# Mutating a nanobody against 5-carboxymethyl-2-hydroxymuconate Delta-isomerase

The starting design is a nanobody whose three CDR loops rest on a helical face of the bacterial enzyme 5-carboxymethyl-2-hydroxymuconate Delta-isomerase. All structures and binding outcomes here are computed predictions, with no measurements behind them.

Target: MPHLILECSDNVASAVDFNPLFKTLHQLLADKLPTQITSCKSRIAVYDKYFIGNDFDNGSFVHLTIKILPGRTNELKSKLAQQILDILSAIICRCNFSKTAMSVEILDLSSQYFKK

Starting binder: EVQLVESGGGLVQPGGSLRLSCAASGRTVSIYSMAWFRQAPGQEREFVAGINWRDGSTLYADSVRGRFTNSRDNSKNTLYLQMNSLRAEDTAVYYCAADFLALGLRPWSESDFAYWGQGTLVTVSS

Structure prediction before any mutation:
């Protein structure tokens, strides 16, 4: 039941088409967790007000949170997160945003997770 | 990284058939899209056929639809292009391309692809 939540600065959002990323990540998660691809849901939150480190202008960031059912090992989650970060970095760099702060984390969903 | 090697090009008469192969090696687990492009002398490189590697969905340029067929062998990480009913205008260098994104069914262009082969020449002539 993966939920993918991508948060980014608006300069990145206007330059990058994230639909191929989400399609790729849904296929990757379906293969590696494993899970059903139809259970994967992705969304983007775009921020027009943000501050990064000690920079006063021209910064950009992308942070991807992936929430999955508990029960996978830390080794699997770490390996996936690194692979996903590599994919994210390649997309962002292709769009000339190579200085973007980028991060990926995989979290367990609560034991009180319910769906319909 | 990913390396792509095309083979199967050659000289063929109009109306004939040819089968191109593209063998992928290296970090092939990162491949989610593969395609054929072609470039005739004096022309821009143009999209011919593509495949979304994981779900198998295919795309074709209008000029080749019905005559060319993409297929894949996942166990060998190999993309094939079966070209039937060849015409003089199909004469070109054919390039294999691959990308780490699942590009879907929207139009694919040269700039969508991270990895390229060196090309194989197809000549259709009497």
């Amino acid at each position: 039941m993966p939920h993918l939540i991508l948060e980014c600065s608006d300069n990145v959002a206007s330059a990058v088409d994230f639909n191929p990323l989400f399609k790729t990540l849904h296929q990757l998660l379906a293969d590696k967790l494993p899970t059903q691809i139809t259970s994967c849901k992705s969304r983007i939150a775009v921020y027009d007000k943000y501050f990064i480190g000690n920079d006063f202008d021209n910064g950009s960031f992308v942070h991807l949170t992936i929430k999955i059912l508990p029960g996978r090992t830390n080794e699997l989650k770490s390996k996936l997160a690194q692979q996903i970060l590599d994919i994210l970095s390649a997309i962002i760099c292709r769009c000339n945003f190579s200085k973007t702060a980028m991060s990926v984390e995989i979290l367990d969903l609560s034991s009180q997770y319910f769906k319909k | 990284e990913v390396q792509l090697v095309e083979s199967g090009g050659g000289l063929v008469q109009p109306g004939g058939s040819l089968r191109l192969s593209c063998a992928a090696s290296g970090r092939t687990v990162s491949i989610y899209s593969m395609a054929w492009f072609r470039q005739a002398p004096g022309q821009e490189r143009e999209f011919v056929a593509g495949i979304n590697w994981r779900d198998g969905s295919t795309l074709y340029a209008d000029s080749v639809r019905g005559r060319f067929t993409n297929s894949r062998d996942n166990s060998k990480n190999t993309l094939y292009l079966q070209m039937n009913s060849l015409r003089a205008e199909d004469t070109a260098v054919y390039y294999c391309a691959a990308d780490f994104l699942a590009l879907g069914l929207r139009p694919w262009s040269e700039s969508d692809f991270a990895y390229w082969g060196q090309g194989t020449l197809v000549t259709v002539s009497s």

Numbering is sequential along each chain, not by an antibody scheme. In CDR3, Phe100 lies against target Ala90, Ile91 and Arg94, Leu101 against Pro20 and Ile91, and Ala102 against Lys23 and Thr24. Binder Asp99 and the Asp112 backbone hold target Arg94. In CDR2, Arg54 and Asp55 pair with target Asp31 and Lys23, while CDR1 contributes Tyr32. Each round mutates the current lead, initially this design.

Round 1. The mutations are Arg54 to Phe and Ala114 to Trp. The arginine touches target Gln27 and salt-bridges Asp31; the alanine grazes target Arg94. For this variant, predicted affinity declines sharply, and the starting design stays. No reliable pose emerges, so blaming the lost charge pair would be a guess.

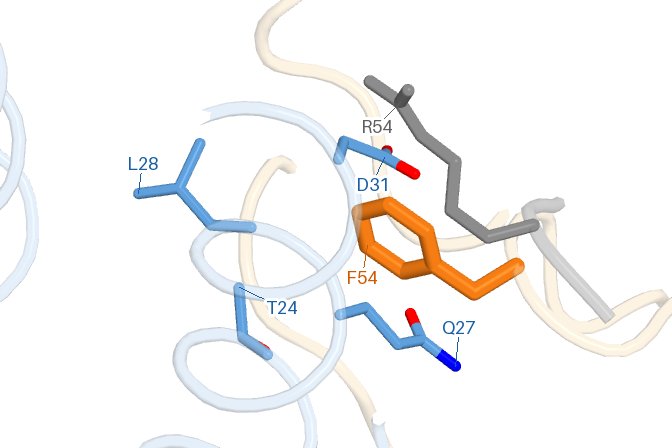
Arg54 to Phe, overlaid on the earlier pose, with the old side chain gray, the new one orange, and target Thr24, Gln27, Leu28 and Asp31 blue. These views use one predicted model apiece and draw its polar contacts as dashes; a bond that most other predictions lack is treated as absent in the text.

Round 2. Binder Tyr32 goes to His, Arg54 to Gly and Leu101 to Phe. The tyrosine rests on target Thr24 and Gln27, the arginine pairs with Asp31, and the leucine covers Pro20 and Ile91. With these included, the binder is expected to fall far short of the current lead. It finds no dependable placement, and with every loop altered the cause is unclear.

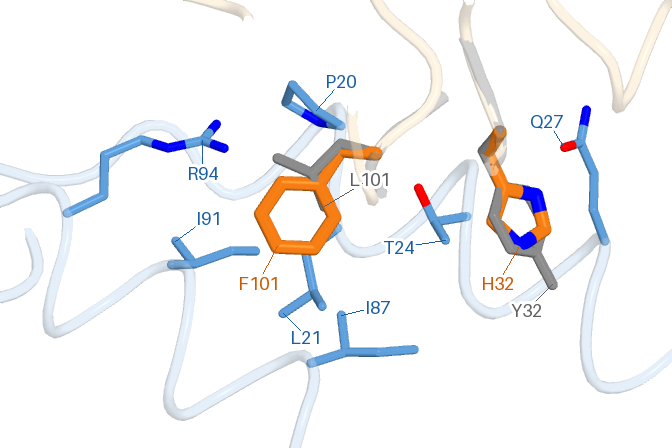
Leu101 to Phe and Tyr32 to His, overlaid on the earlier pose, near target Pro20, Thr24, Gln27 and Ile91.

Round 3. Ser30 to Glu and Ile31 to Leu change CDR1 residues without steady contacts, while Ala114 to Trp returns beside target Arg94. Together they leave the predicted hold tighter, and all three are carried forward. The pose shifts: Glu30 hydrogen-bonds to target Gln83, Leu31 meets target Leu28 and Gln83, and Trp114 lies against Arg94. Binder Arg27 and Thr28 now reach target Asp86 and Gln83, though binder Tyr32 loses its packing and Ala102 leaves target Lys23. Broader CDR1 engagement probably outweighs those losses.

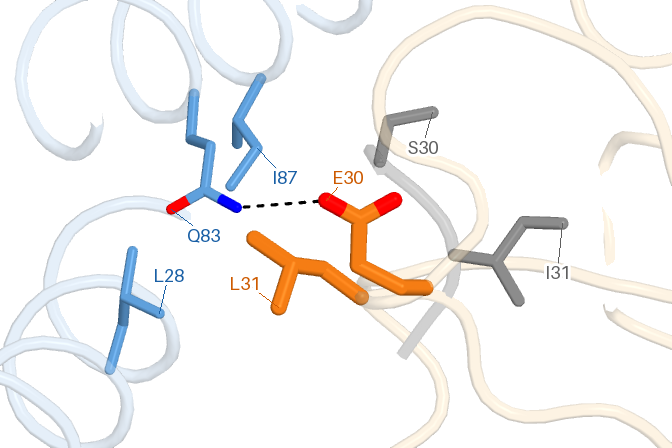
Ile31 to Leu and Ser30 to Glu near target Leu28, Gln83 and Ile87, with the old binder overlaid on the new pose.

Round 4. In CDR3, Phe100 goes to Tyr and Leu103 to Asn. The ring sits on target Ile87, Ala90, Ile91 and Arg94, the leucine on Thr24. The pair lowers predicted affinity steeply and is dropped. Both add polarity, but without a trustworthy pose the contacts offer no explanation.

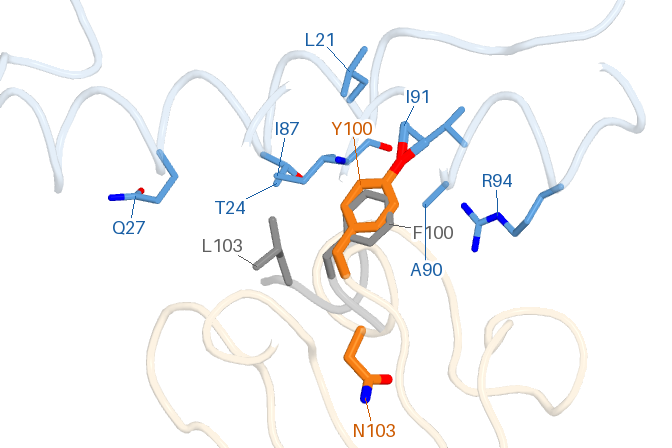
Phe100 to Tyr and Leu103 to Asn near target Thr24, Ile87, Ala90 and Ile91.

Round 5. Phe100 to Tyr and Leu103 to Asn recur with Arg54 to Phe, replacing the partner of target Gln27 and Asp31. Taken together, they appear to disfavor binding in the model, and the current lead stands. The binder docks differently: Tyr100 lies among target Thr24, Gln27, Leu28, Lys32 and Gln83 and hydrogen-bonds to Asp31, while Phe54 reaches target Ala90 and Asn103 target Asp86. This arrangement presumably fails to repay the one it displaces.

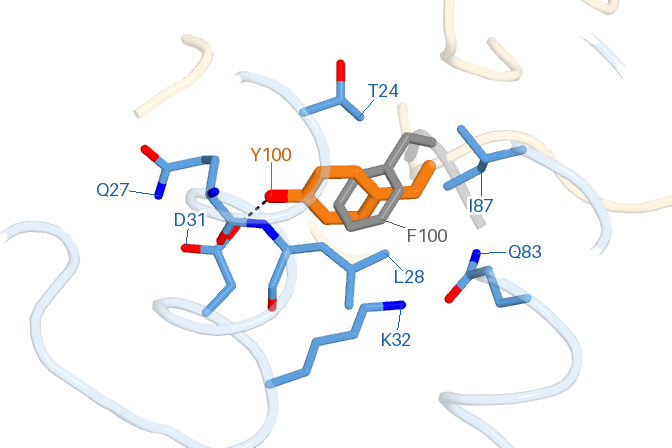
Phe100 to Tyr near target Gln27, Asp31 and Gln83, with the old binder overlaid on the new pose.

Round 6. Phe100 to Leu, Leu103 to Ile and Trp114 to Asp alter residues on the target's Ile87–Ile91 patch, Thr24 and Arg94, respectively. Computed affinity declines heavily, and none is kept. There is no convincing pose; removing two aromatic side chains may cost too much packing surface.

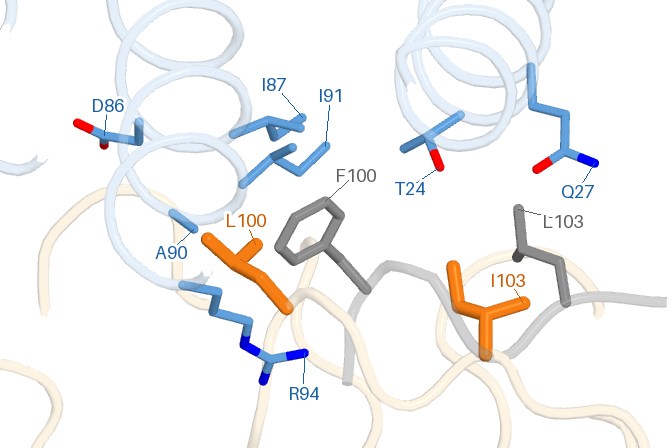
Phe100 to Leu and Leu103 to Ile near target Thr24, Ile87, Ala90 and Ile91.

Round 7. Binder Arg27 goes to Ser and Asp99 to Gly; the old residues salt-bridge target Asp86 and Arg94. With both included, the binder is predicted to trail the current lead badly. It has no settled pose, plausibly because those charge pairs pin it at separate points along one helix.

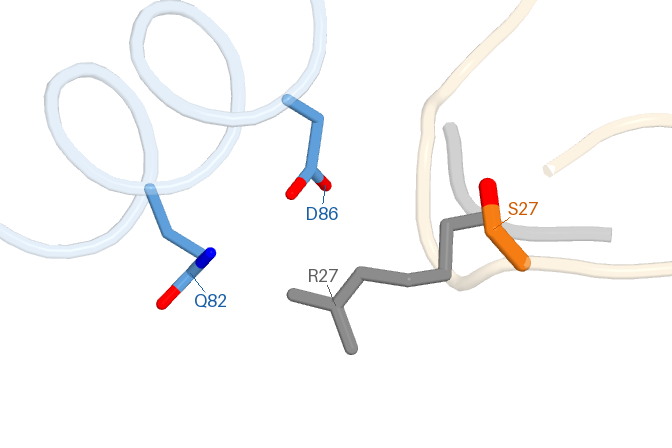
Arg27 to Ser beside target Gln82 and Asp86.

Round 8. Arg54 to Lys changes the partner of target Asp31, while Asp99 to Lys and Trp114 to Tyr change those of Arg94. They leave the modelled hold much looser and are discarded. No pose is reliable, but a lysine at 99 would likely repel the target arginine that aspartate attracts.

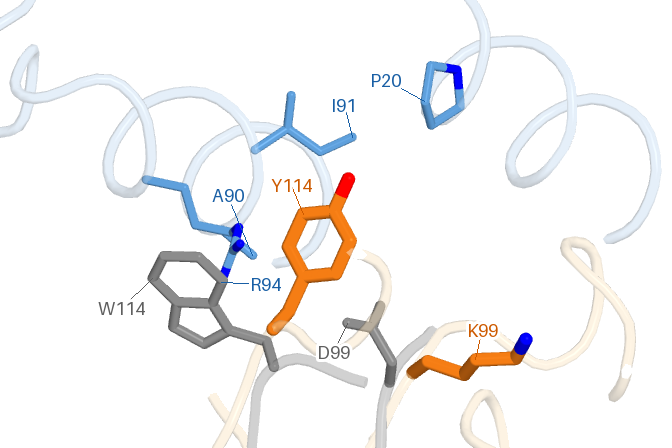
Trp114 to Tyr and Asp99 to Lys near target Ala90, Ile91 and Arg94.

Round 9. Binder Tyr32, now only brushing target Ala90, goes to Met, and Phe100, on the Ile87–Ile91 patch, goes to Tyr. The pair raises predicted affinity and joins the current lead. Tyr100 stays on target Ile87 and Ala90 and gains a backbone hydrogen bond to Thr24, which binder Leu101 now touches too. Met32 makes no steady contact. Given rounds 4 and 5, the value of Tyr100 seems to depend on the accompanying mutations.

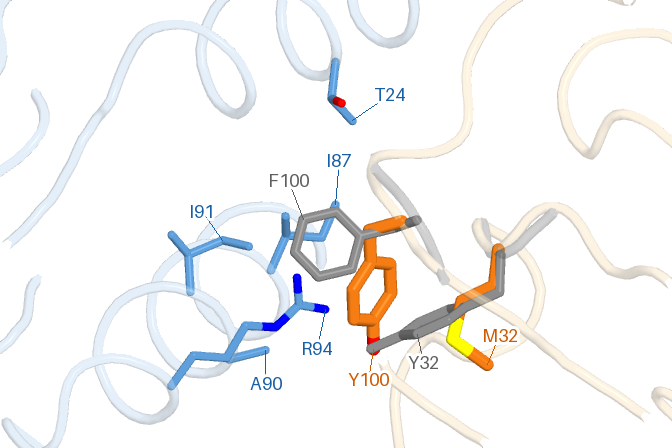
Phe100 to Tyr and Tyr32 to Met near target Thr24, Ile87 and Ala90.

Round 10. The mutations are Arg54 to Asp and Leu103 to Asn. The arginine bonds to target Gln27 and Asp31; the leucine leans on Lys23 and Thr24. As a pair, they appear to favor binding in the model, and both are kept. Asn103 hydrogen-bonds to target Gln27, and binder Trp53 settles against that same residue, while Asp54 scarcely reaches target Asp31. The old salt bridge is apparently dispensable here, perhaps because the new contacts compensate.

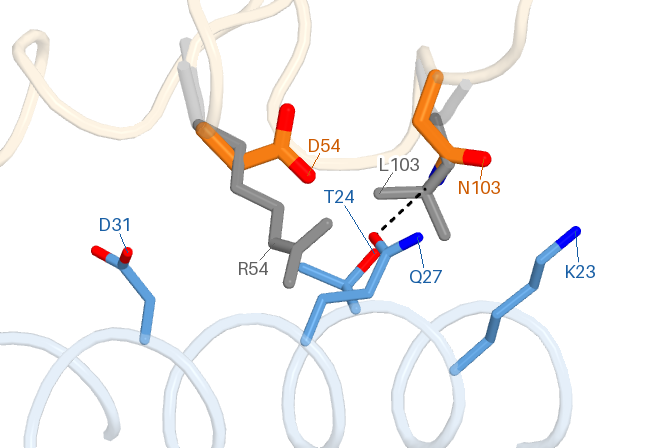
Leu103 to Asn and Arg54 to Asp near target Lys23, Thr24, Gln27 and Asp31.

Round 11. Binder Thr28 goes to His and Asn103 back to Leu. The threonine touches target Gln83 and hydrogen-bonds to Asp86; the asparagine bonds to Gln27. Predicted affinity for this variant falls sharply, so the current lead stays. No clear pose forms, possibly because both hydrogen bonds are disrupted.

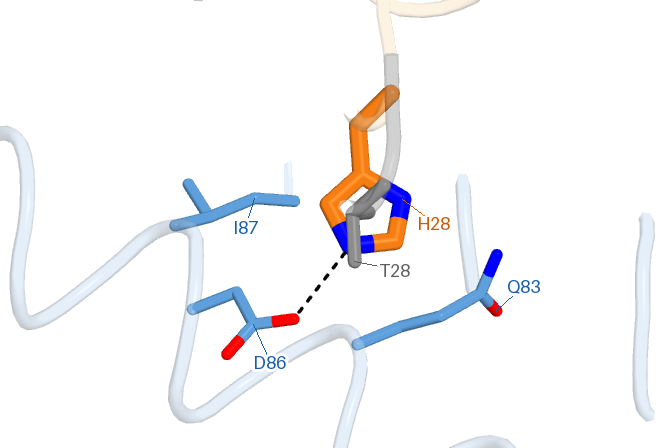
Thr28 to His beside target Gln83, Asp86 and Ile87.

Round 12. Leu101, on target Pro20, Thr24 and Ile91, goes to Tyr, and Trp114, on target Arg94, goes to Asp. Carrying these, the binder is expected to underperform the current lead by a wide margin. Yet Tyr101 additionally reaches target Leu21, Ile87 and Arg94, and Asp114 salt-bridges Arg94. Losing the tryptophan packing and the Tyr100 backbone hydrogen bond may outweigh these additions.

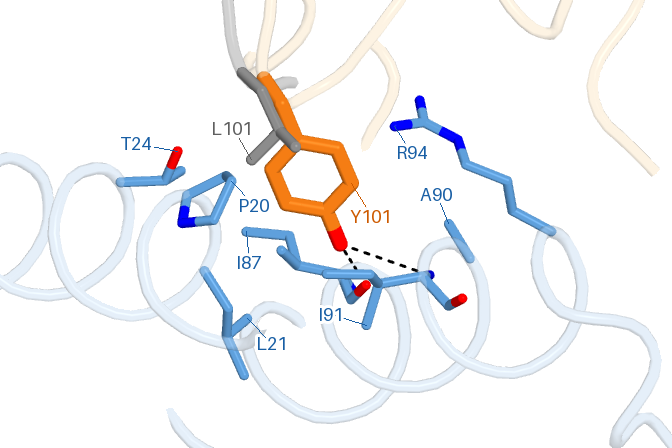
Leu101 to Tyr among target Pro20, Leu21, Thr24, Ile87 and Ile91.

Round 13. Binder Arg27, paired with target Asp86, goes to Tyr, and Leu31, against target Leu28 and Gln83, goes to His. This leaves the predicted grip far looser, and neither is retained. In a different pose, Tyr27 skims target Gln27 and His31 hydrogen-bonds to target Thr24, suggesting that the old CDR1 contacts help set the orientation.

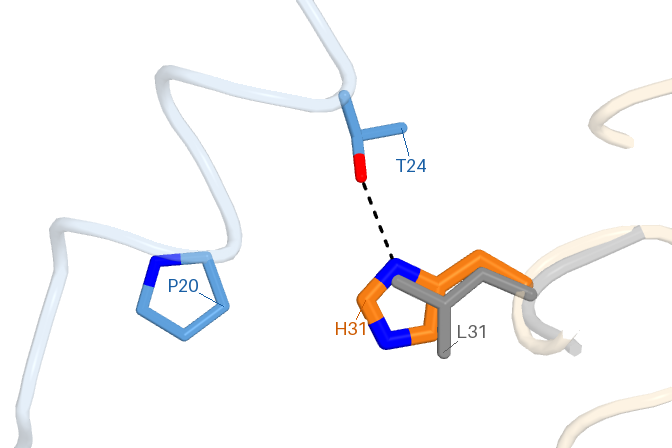
Leu31 to His near target Pro20 and Thr24, with the old binder overlaid on the new pose.

Round 14. Thr28 to Asn, Leu31 to Val and Leu101 to Asn change binder residues touching target Asp86, Leu28 and Ile91, respectively. The combination greatly lowers computed affinity and is set aside. No credible pose remains; shortening one leucine and making the other polar probably weakens hydrophobic packing.

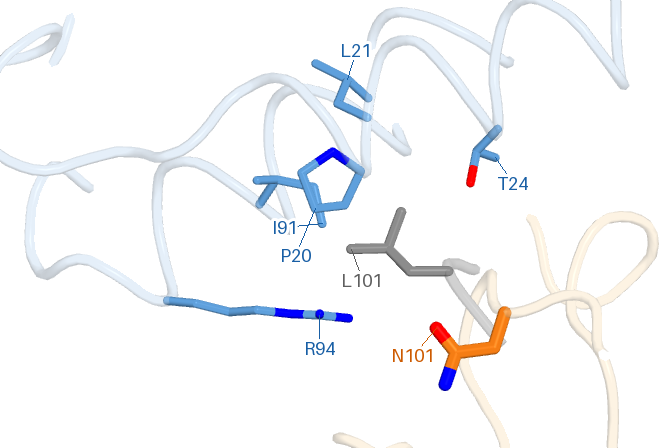
Leu101 to Asn, overlaid on the earlier pose, near target Pro20, Thr24 and Ile91.

Round 15. Leu101 to Ile reshapes the residue on target Pro20, Thr24 and Ile91, and Tyr115 to Arg replaces one grazing target Ala90 and Arg94. Together they appear to disfavor binding in the model and are not kept. Ile101 loses target Thr24, as does the Tyr100 backbone, and Arg115 finds no steady partner, although Trp114 gains target Ala90. Branching nearer the backbone may seat the loop less well.

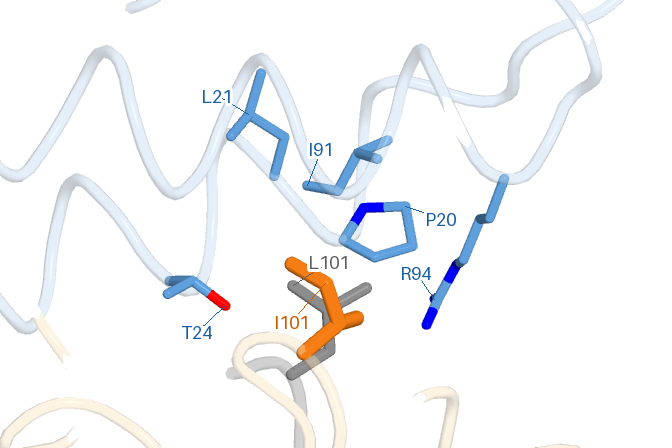
Leu101 to Ile near target Pro20, Thr24 and Ile91.

The best design is the one from round 10, predicted to bind far better than the start. It carries Ser30 to Glu, Ile31 to Leu, Tyr32 to Met, Arg54 to Asp, Phe100 to Tyr, Leu103 to Asn and Ala114 to Trp.

Final binder: EVQLVESGGGLVQPGGSLRLSCAASGRTVELMSMAWFRQAPGQEREFVAGINWDDGSTLYADSVRGRFTNSRDNSKNTLYLQMNSLRAEDTAVYYCAADYLANGLRPWSESDFWYWGQGTLVTVSS

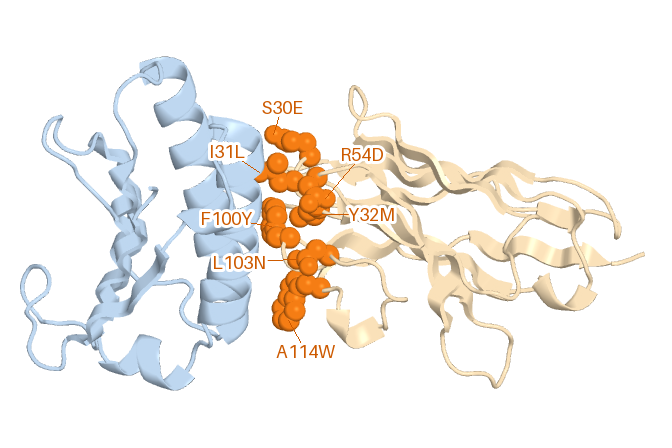
The final complex, with the target pale blue, the binder pale orange and side chains that differ from the start as orange spheres.

Because mutations always come in groups, preferences at single positions are inferences. The predictions favor a hydrophobic center, with an aromatic at binder position 100 over target Ile87 and Ala90, leucine at 101 on Pro20, Thr24 and Ile91, and leucine at 31 on Leu28. Around it they favor complementary partners: binder Arg27 and Thr28 for target Asp86, Glu30 for Gln83, Asn103 and Trp53 for Gln27, and Asp99 and Trp114 for Arg94. They argue against removing the charges at binder positions 27 and 99, replacing either leucine or Trp114, or trading the backbone hydrogen bond to target Thr24 for extra side-chain contacts.